Redesigning a minibinder against ribosomal protein S6

The target is ribosomal protein S6 from Coccomyxa: MPLYELFCMARPALARPDAAQLIRNIAGAVLSRDGVLTDIKSFGDRQLAYTIKRPGQRYEEAFMWQIDFAAPPSVLDNLKHLLKVDNRIIRYVFLKREPFKPLPTTYKVARQADKQLTSQQ

The starting binder has 68 residues: DSEIRATLRILERLIRELKKNNDSPRTRQTLRDLQRTYRKLKKGEKVSKETIINVLTEGWVDVFKQQQ

Co-folded model of the target and the binder:
């Protein structure tokens, strides 16, 4: 099952009920469709490096968070739609991650060297 | 078992963070709800997806709004 990271930026200073509803909608989209949350991260309200402009609005801050999750690709499509139609969301980014990382080349080389030395004895 | 273990890890983190600062009645209730859900899942009891979504949401908001 593919691994994803979703980084979200929403209107700053959301009231707790609005923040909870937004988070519940996103978490629900993952969990109710056979997805698994693997991590959650919040950065709080943060200053942006540059102003993001939307119709009638300028944002110099955003409420920022990230979720890491495993889910079928269909969940990704549903999340994109949910985020696109929610006017509290300023920006979102999905990153697909590899499920396993190979061992670093250094460890592999060191292991092969040890094996070779043992064989030559 | 990876799905339940991932949920348990997130619950453990949220519980740990809320134990550091739980002076409000709302935060203490959130902590109790997280702990109850954690114990049920660890015992292998069934917990509805709606319950898991609700406790993770409340715990997330309480912990992460505190970090501002």
């Amino acid at each position: 099952m593919p691994l994803y990271e979703l980084f979200c930026m929403a209107r700053p200073a959301l009231a707790r009920p609005d923040a909870a509803q937004l988070i519940r909608n996103i978490a629900g989209a993952v969990l109710s469709r056979d997805g698994v949350l693997t991590d959650i991260k919040s950065f709080g309200d943060r200053q942006l490096a540059y102003t993001i402009k939307r119709p009638g609005q300028r944002y110099e801050e955003a409420f920022m968070w990230q979720i890491d999750f495993a889910a079928p690709p269909s969940v990704l499509d549903n999340l994109k739609h949910l985020l696109k139609v929610d006017n509290r969301i300023i920006r979102y980014v999905f990153l697909k991650r590899e499920p396993f990382k190979p061992l670093p080349t250094t460890y592999k080389v060191a292991r092969q060297a040890d094996k070779q030395l043992t064989s030559q004895q | 078992d990876s799905e339940i273990r991932a949920t348990l890890r997130i619950l453990e983190r949220l519980i740990r963070e809320l134990k550091k600062n739980n002076d409000s009645p709302r935060t203490r209730q959130t902590l109790r709800d997280l702990q109850r859900t954690y114990r049920k899942l660890k015992k292998g009891e069934k917990v509805s997806k709606e319950t898991i979504i609700n406790v993770l949401t409340e715990g997330w908001v309480d912990v992460f709004k505190q970090q501002q």

All structures and binding outcomes here are computed, and none has been measured.

The site lies where a target helix meets a sheet. Target Ile23, Leu37, Ile40, Trp65 and Ile67 form a hydrophobic patch, bordered by the charges of Arg16, Arg24, Asp34 and Asp39. The binder's first helix lies along target residues 36 to 40, while its third covers the patch and the target helix. Every swap is made in the binder, and each variant is compared with the working design, the best so far.

The first variant combines Glu58Gln, Phe64Pro and Gln67Tyr. Glu58 forms salt bridges with target Arg16 and Arg24, while Phe64 rests on target Ser42 and Gln67 grazes it. The variant is predicted to bind far more weakly. No reliable bound structure emerges, perhaps because proline disrupts the third helix and glutamine lacks the charge that attracts the arginines.

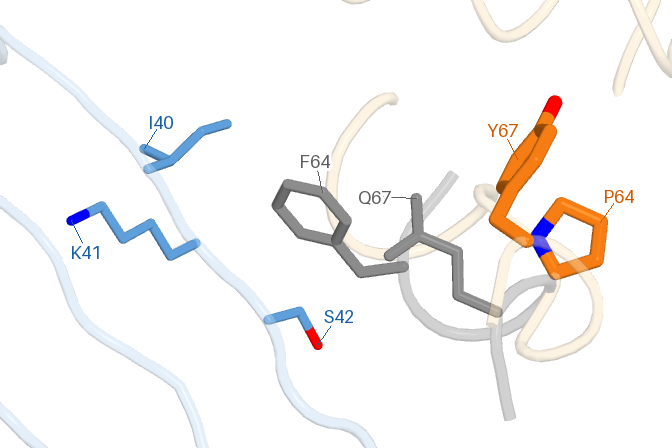
Phe64Pro and Gln67Tyr are overlaid on the earlier pose near target Ile40 and Ser42, with old side chains gray, new ones orange and target residues blue. Only one of the repeated predictions is pictured each time, with dashes for its possible hydrogen bonds; the text counts only contacts that most of the models share.

Trp60Glu replaces a third-helix ring that contacts target Ile23, Ile40, Trp65 and Ile67. The swap is computed to be highly unfavorable. The binder's placement becomes uncertain, probably because burying a charge among hydrophobic side chains strips away its water without compensation.

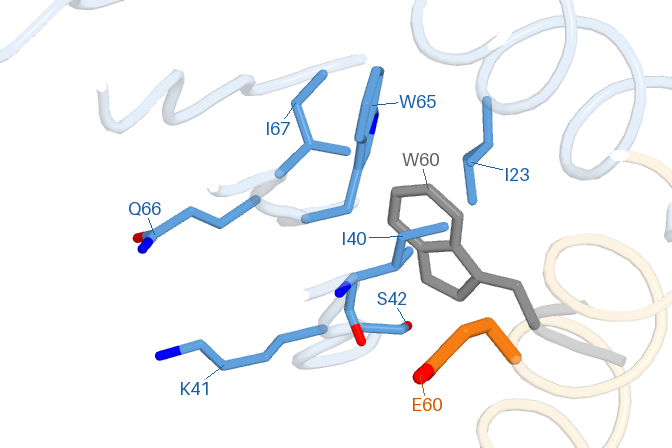
Trp60Glu is shown with target Ile23, Ile40, Trp65 and Ile67.

Ile10Asn, Trp60Ile and Val61Glu come together. Ile10 lies against target residues 37 to 40, Trp60 covers the patch, and Val61 touches target Arg16 and Ala20. This variant is expected to be a much weaker binder. Its contacts cannot be assigned, but the combined loss of nonpolar surface is a plausible cause.

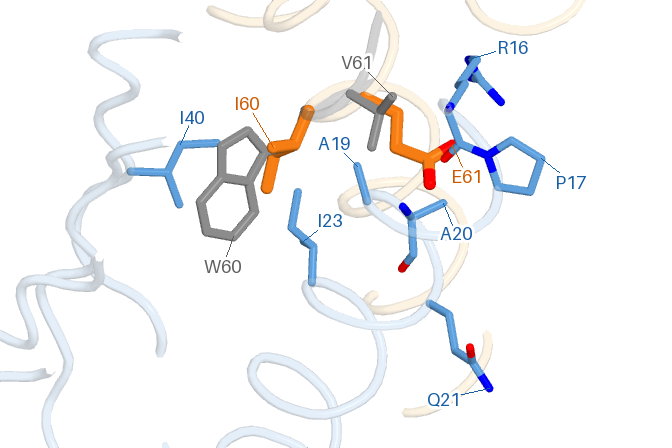
Trp60Ile and Val61Glu are overlaid on the earlier pose near target Arg16, Ala20, Ile23 and Ile40.

Asp62Ala changes a third-helix residue that forms a salt bridge with target Arg16. Binding is predicted to be far weaker, with no dependable pose. Since alanine generally suits helices, the missing charge pair is a likelier cause than damage to the fold.

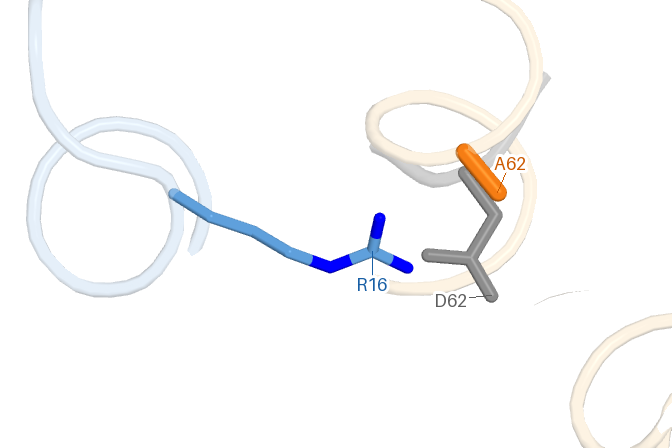
Asp62Ala is shown beside target Arg16.

Ile10Phe alters the first helix where it meets target Leu37, Thr38, Asp39 and Ile40. The variant is predicted to bind much more tightly and becomes the working design. The ring touches the same residues, while binder Ala6, Val61 and Phe64 gain contacts with target Val36, Ile23 and Trp65, respectively. A broad, flat side chain may cover the strand better and help seat both helices.

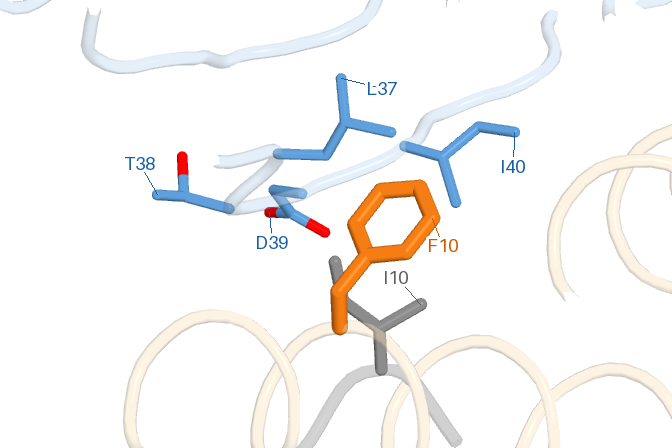
Ile10Phe is shown against target Leu37 through Ile40.

Lys65Tyr replaces a third-helix residue that hydrogen bonds to the backbone of target Leu14. It is computed to be strongly unfavorable. Tyr65 keeps that bond, adds others to the backbone of target Ala15 and Arg16, and leans on target Arg16 and Ala19, while binder Gln67 loses its hold on target Ser42. These contacts do not readily explain so large a decline.

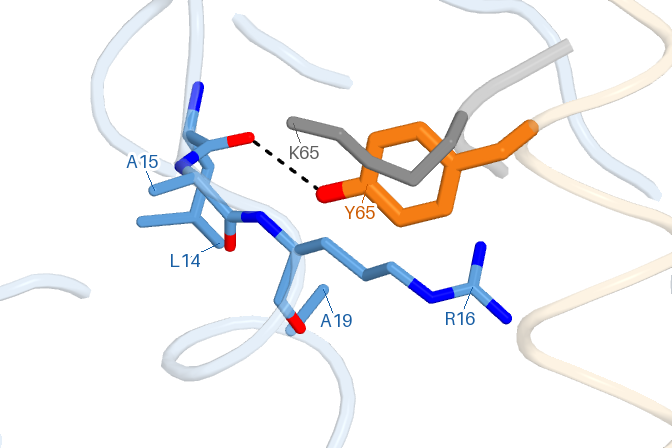
Lys65Tyr is shown with target Leu14, Ala15, Arg16 and Ala19.

The next variant carries Phe10Ser, Arg26Trp and Gln67Ala. Phe10 covers the target strand, Arg26 in the second helix touches the like-charged target Arg16, and Gln67 hydrogen bonds to target Ser42. A far weaker binder is expected, and its position is unresolved. Losing the ring at position 10 is a likely contributor, though the other swaps may share the blame.

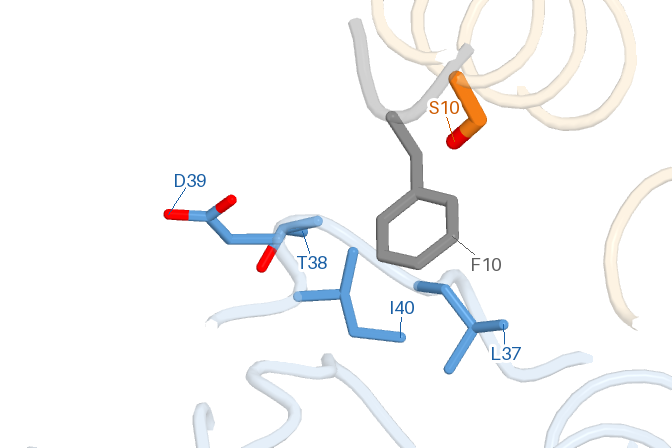
Phe10Ser is shown against target Leu37 through Ile40.

Thr57Tyr changes a third-helix residue nestled against target Ala20, Ile23 and Arg24. The variant is predicted to bind much more weakly. It finds no convincing placement, suggesting that there is too little room between these helices for tyrosine.

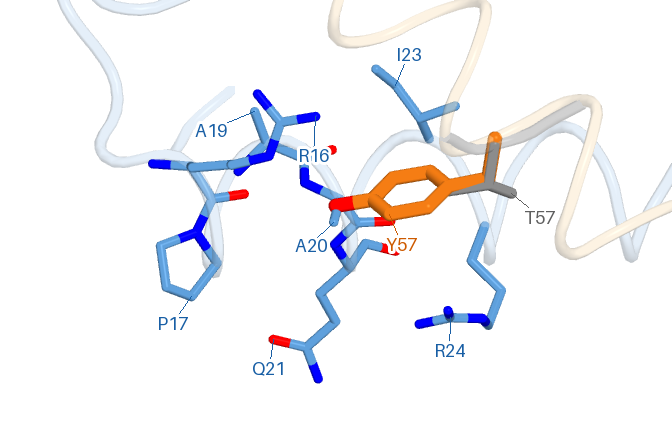
Thr57Tyr is overlaid on the earlier pose near target Ala20, Ile23 and Arg24.

Glu3Asp, Arg26Phe and Phe64Tyr follow. Glu3 touches target Val36, Arg26 adjoins target Arg16, and Phe64 now sits among target Ile23, Ile40, Ser42, Phe63 and Trp65. The combination is computed to be very unfavorable and yields no trustworthy complex. A hydroxyl may be costly in the mostly nonpolar surroundings of position 64, but its effect is not isolated.

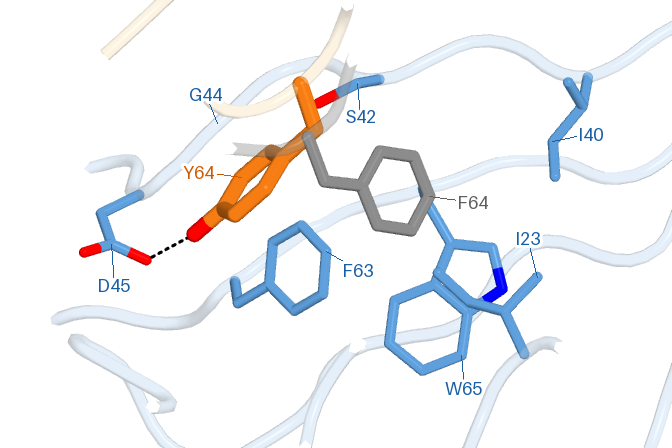
Phe64Tyr is shown with target Ile23, Ile40, Ser42, Phe63 and Trp65.

Asn54Asp alters a third-helix residue in slight contact with target Arg24. Predicted binding is about the same, so the working design keeps Asn54. Aspartate forms a salt bridge with that arginine, but the cost of drawing both charges away from water may cancel the gain.

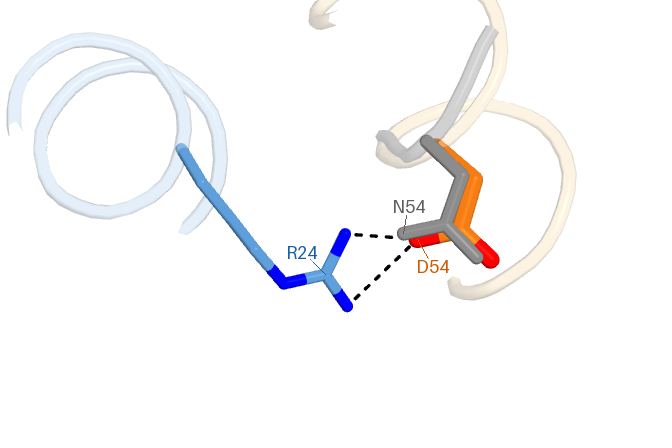
Asn54Asp is shown beside target Arg24.

Another variant joins Glu3Gln, Arg26Lys and Val61Leu. Glu3 contacts target Val36, Arg26 meets target Arg16, and Val61 fits against target Arg16, Ala20 and Ile23. It is expected to be a much weaker binder. Gln3 adds a hydrogen bond to the backbone of target Asp34, Leu61 reaches target Ala19, and Lys26 retains the like charge. However, binder Phe64 leaves target Ile23, and binder Lys65 and Gln67 lose their hydrogen bonds to the target. The larger leucine may displace the end of the third helix.

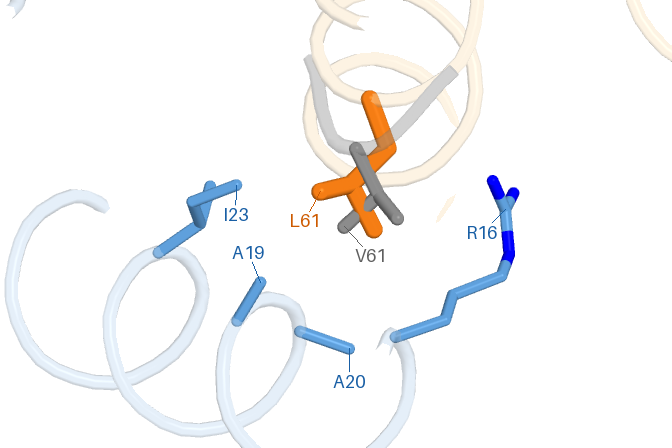
Val61Leu is shown with target Arg16, Ala19, Ala20 and Ile23.

Lys49Leu, Phe64Leu and Lys65Tyr alter both ends of the third helix. Lys49 bonds to the backbone of target Leu31 and pairs with target Asp34, Phe64 lies on the patch, and Lys65 bonds to the backbone of target Leu14. This variant is expected to be a much stronger binder, and all three swaps enter the working design.

Leu49 rests on target Leu31 and Ser32, Leu64 keeps most of the old ring's partners, and Tyr65 contacts target Arg16, Ala19 and Phe63 while retaining the backbone bond. Binder Phe10 and Trp60 gain hydrophobic contacts, although binder Glu58 loses its salt bridge to target Arg16. Because Lys65Tyr alone is computed to be unfavorable, one or both leucines probably accommodate the tyrosine or outweigh its cost.

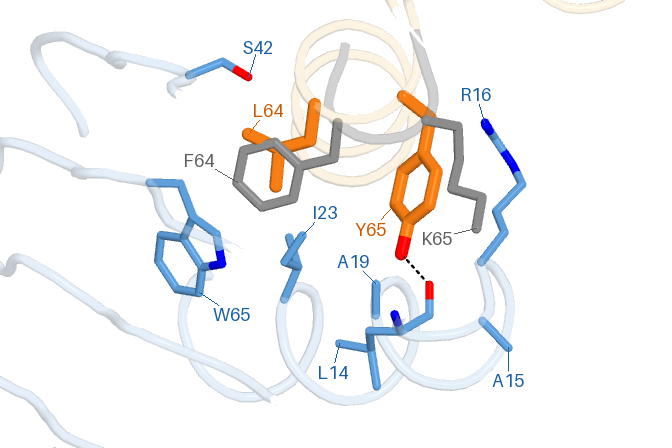
Phe64Leu and Lys65Tyr are shown with target Leu14, Arg16, Ala19, Ser42 and Trp65.

Arg26His, Asn54Gln and Val61Trp come next. Arg26 neighbors target Arg16, Asn54 now hydrogen bonds to target Arg24, and Val61 touches target Arg16, Ala20 and Ile23. The variant is predicted to bind far more weakly and cannot be placed reliably. Crowding by tryptophan is plausible, though the three effects cannot be separated.

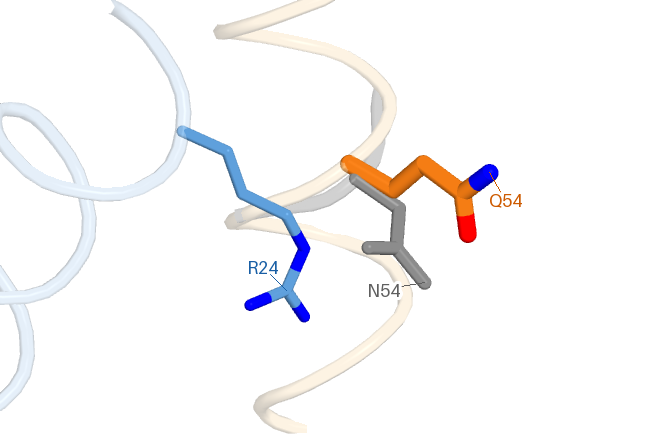
Asn54Gln is overlaid on the earlier pose beside target Arg24.

Phe10Tyr is combined with Glu50Ile and Val63Thr. Phe10 contacts the target strand and target Ile67, Glu50 brushes target Arg24, and Val63 touches target Ile40. The set is computed to be highly unfavorable, leaving the bound arrangement unclear. Two of the swaps would bring hydroxyls near target Ile40, where they may lack hydrogen-bond partners.

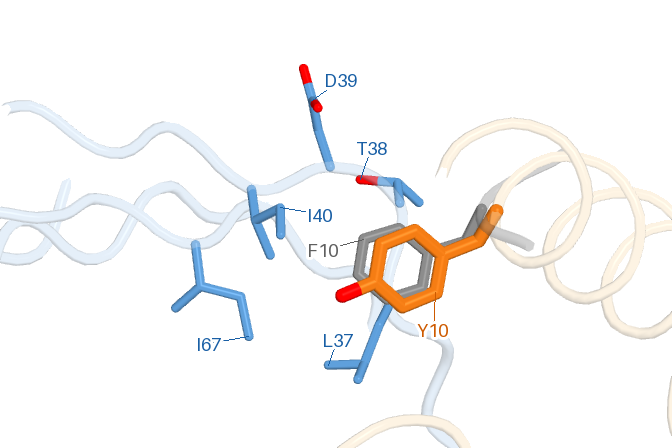
Phe10Tyr is shown with target Leu37 through Ile40 and Ile67.

Leu14Met changes a first-helix residue that only skims target Ile40. Much weaker binding is predicted. Met14 makes no lasting target contact, and binder Arg13 settles against target Asp39 while losing its hydrogen bond to the backbone of target Ile40. The leucine may therefore matter indirectly, by positioning its neighbors.

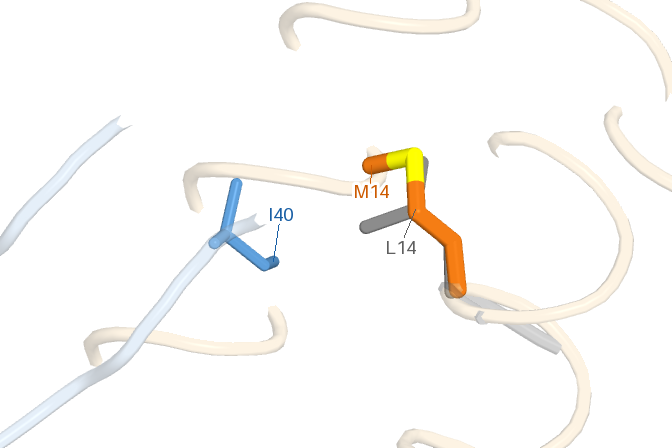
Leu14Met is shown near target Ile40.

Glu3Arg, Lys46Arg and Trp60Met are made together. Glu3 touches target Val36, Lys46 lies in a loop without a stable target partner, and Trp60 spans the patch and reaches target Ile26 and Ala27. The variant is predicted to bind more tightly and becomes the working design. Arg3 forms a salt bridge with target Asp34 and hydrogen bonds to the backbone of target Leu31, Asp34 and Gly35, while Arg46 remains unengaged. Met60 covers less than tryptophan but keeps target Ile23, Leu37, Ile40 and Ile67. The polar contacts of Arg3 may supply the gain while methionine preserves the hydrophobic center, although no variant tests these swaps singly.

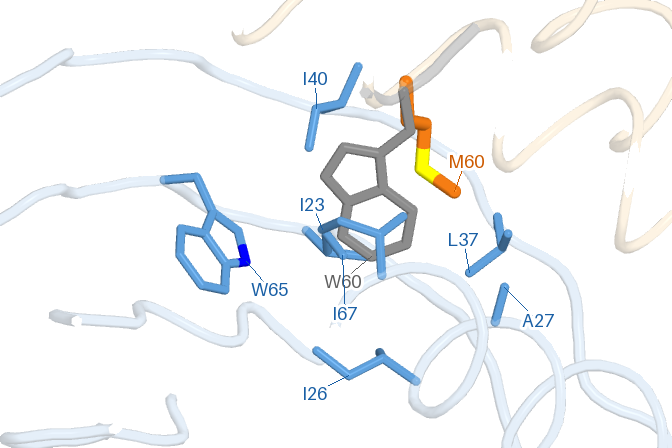
Trp60Met is shown with target Ile23, Leu37, Ile40, Trp65 and Ile67.

This working design is the best overall and is predicted to bind far more tightly than the start, with a confidently modelled interface. It carries Glu3Arg, Ile10Phe, Lys46Arg, Lys49Leu, Trp60Met, Phe64Leu and Lys65Tyr.

Its sequence is: DSRIRATLRFLERLIRELKKNNDSPRTRQTLRDLQRTYRKLKKGERVSLETIINVLTEGMVDVLYQQQ

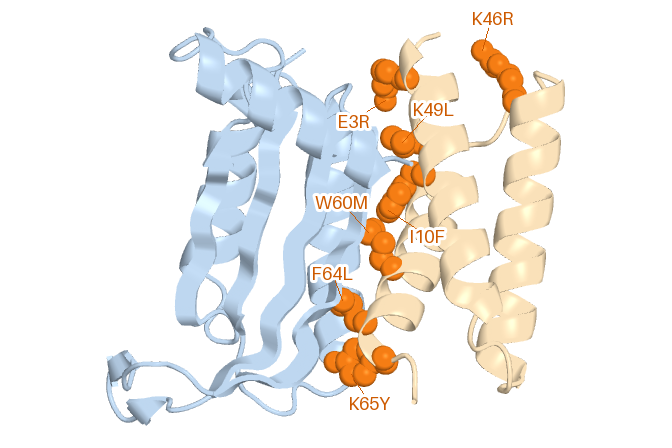
The final complex is shown with the target pale blue, the binder pale orange and side chains that differ from the start as orange spheres.

For this target, the predictions favor a nonpolar center with matched charges at its edges. The clearest support is for binder Phe10 over the target strand, a hydrophobic residue such as methionine or tryptophan at 60, a compact residue at 57, and Asp62 facing target Arg16. Binder Ile53, Val61 and Val63 complete the packing, and Leu14 is worth keeping despite its minimal contact. Binder Leu49, Leu64 and Tyr65 are favored as a set, and Arg3, facing target Asp34, is likewise supported only in combination.

The predictions disfavor a negative charge at binder position 60, a bulky ring at 57, and Tyr65 introduced alone. Less certainly, since the evidence comes from combined swaps, they also disfavor polar groups at 10, 63 and 64, larger side chains at 61, and proline in the third helix.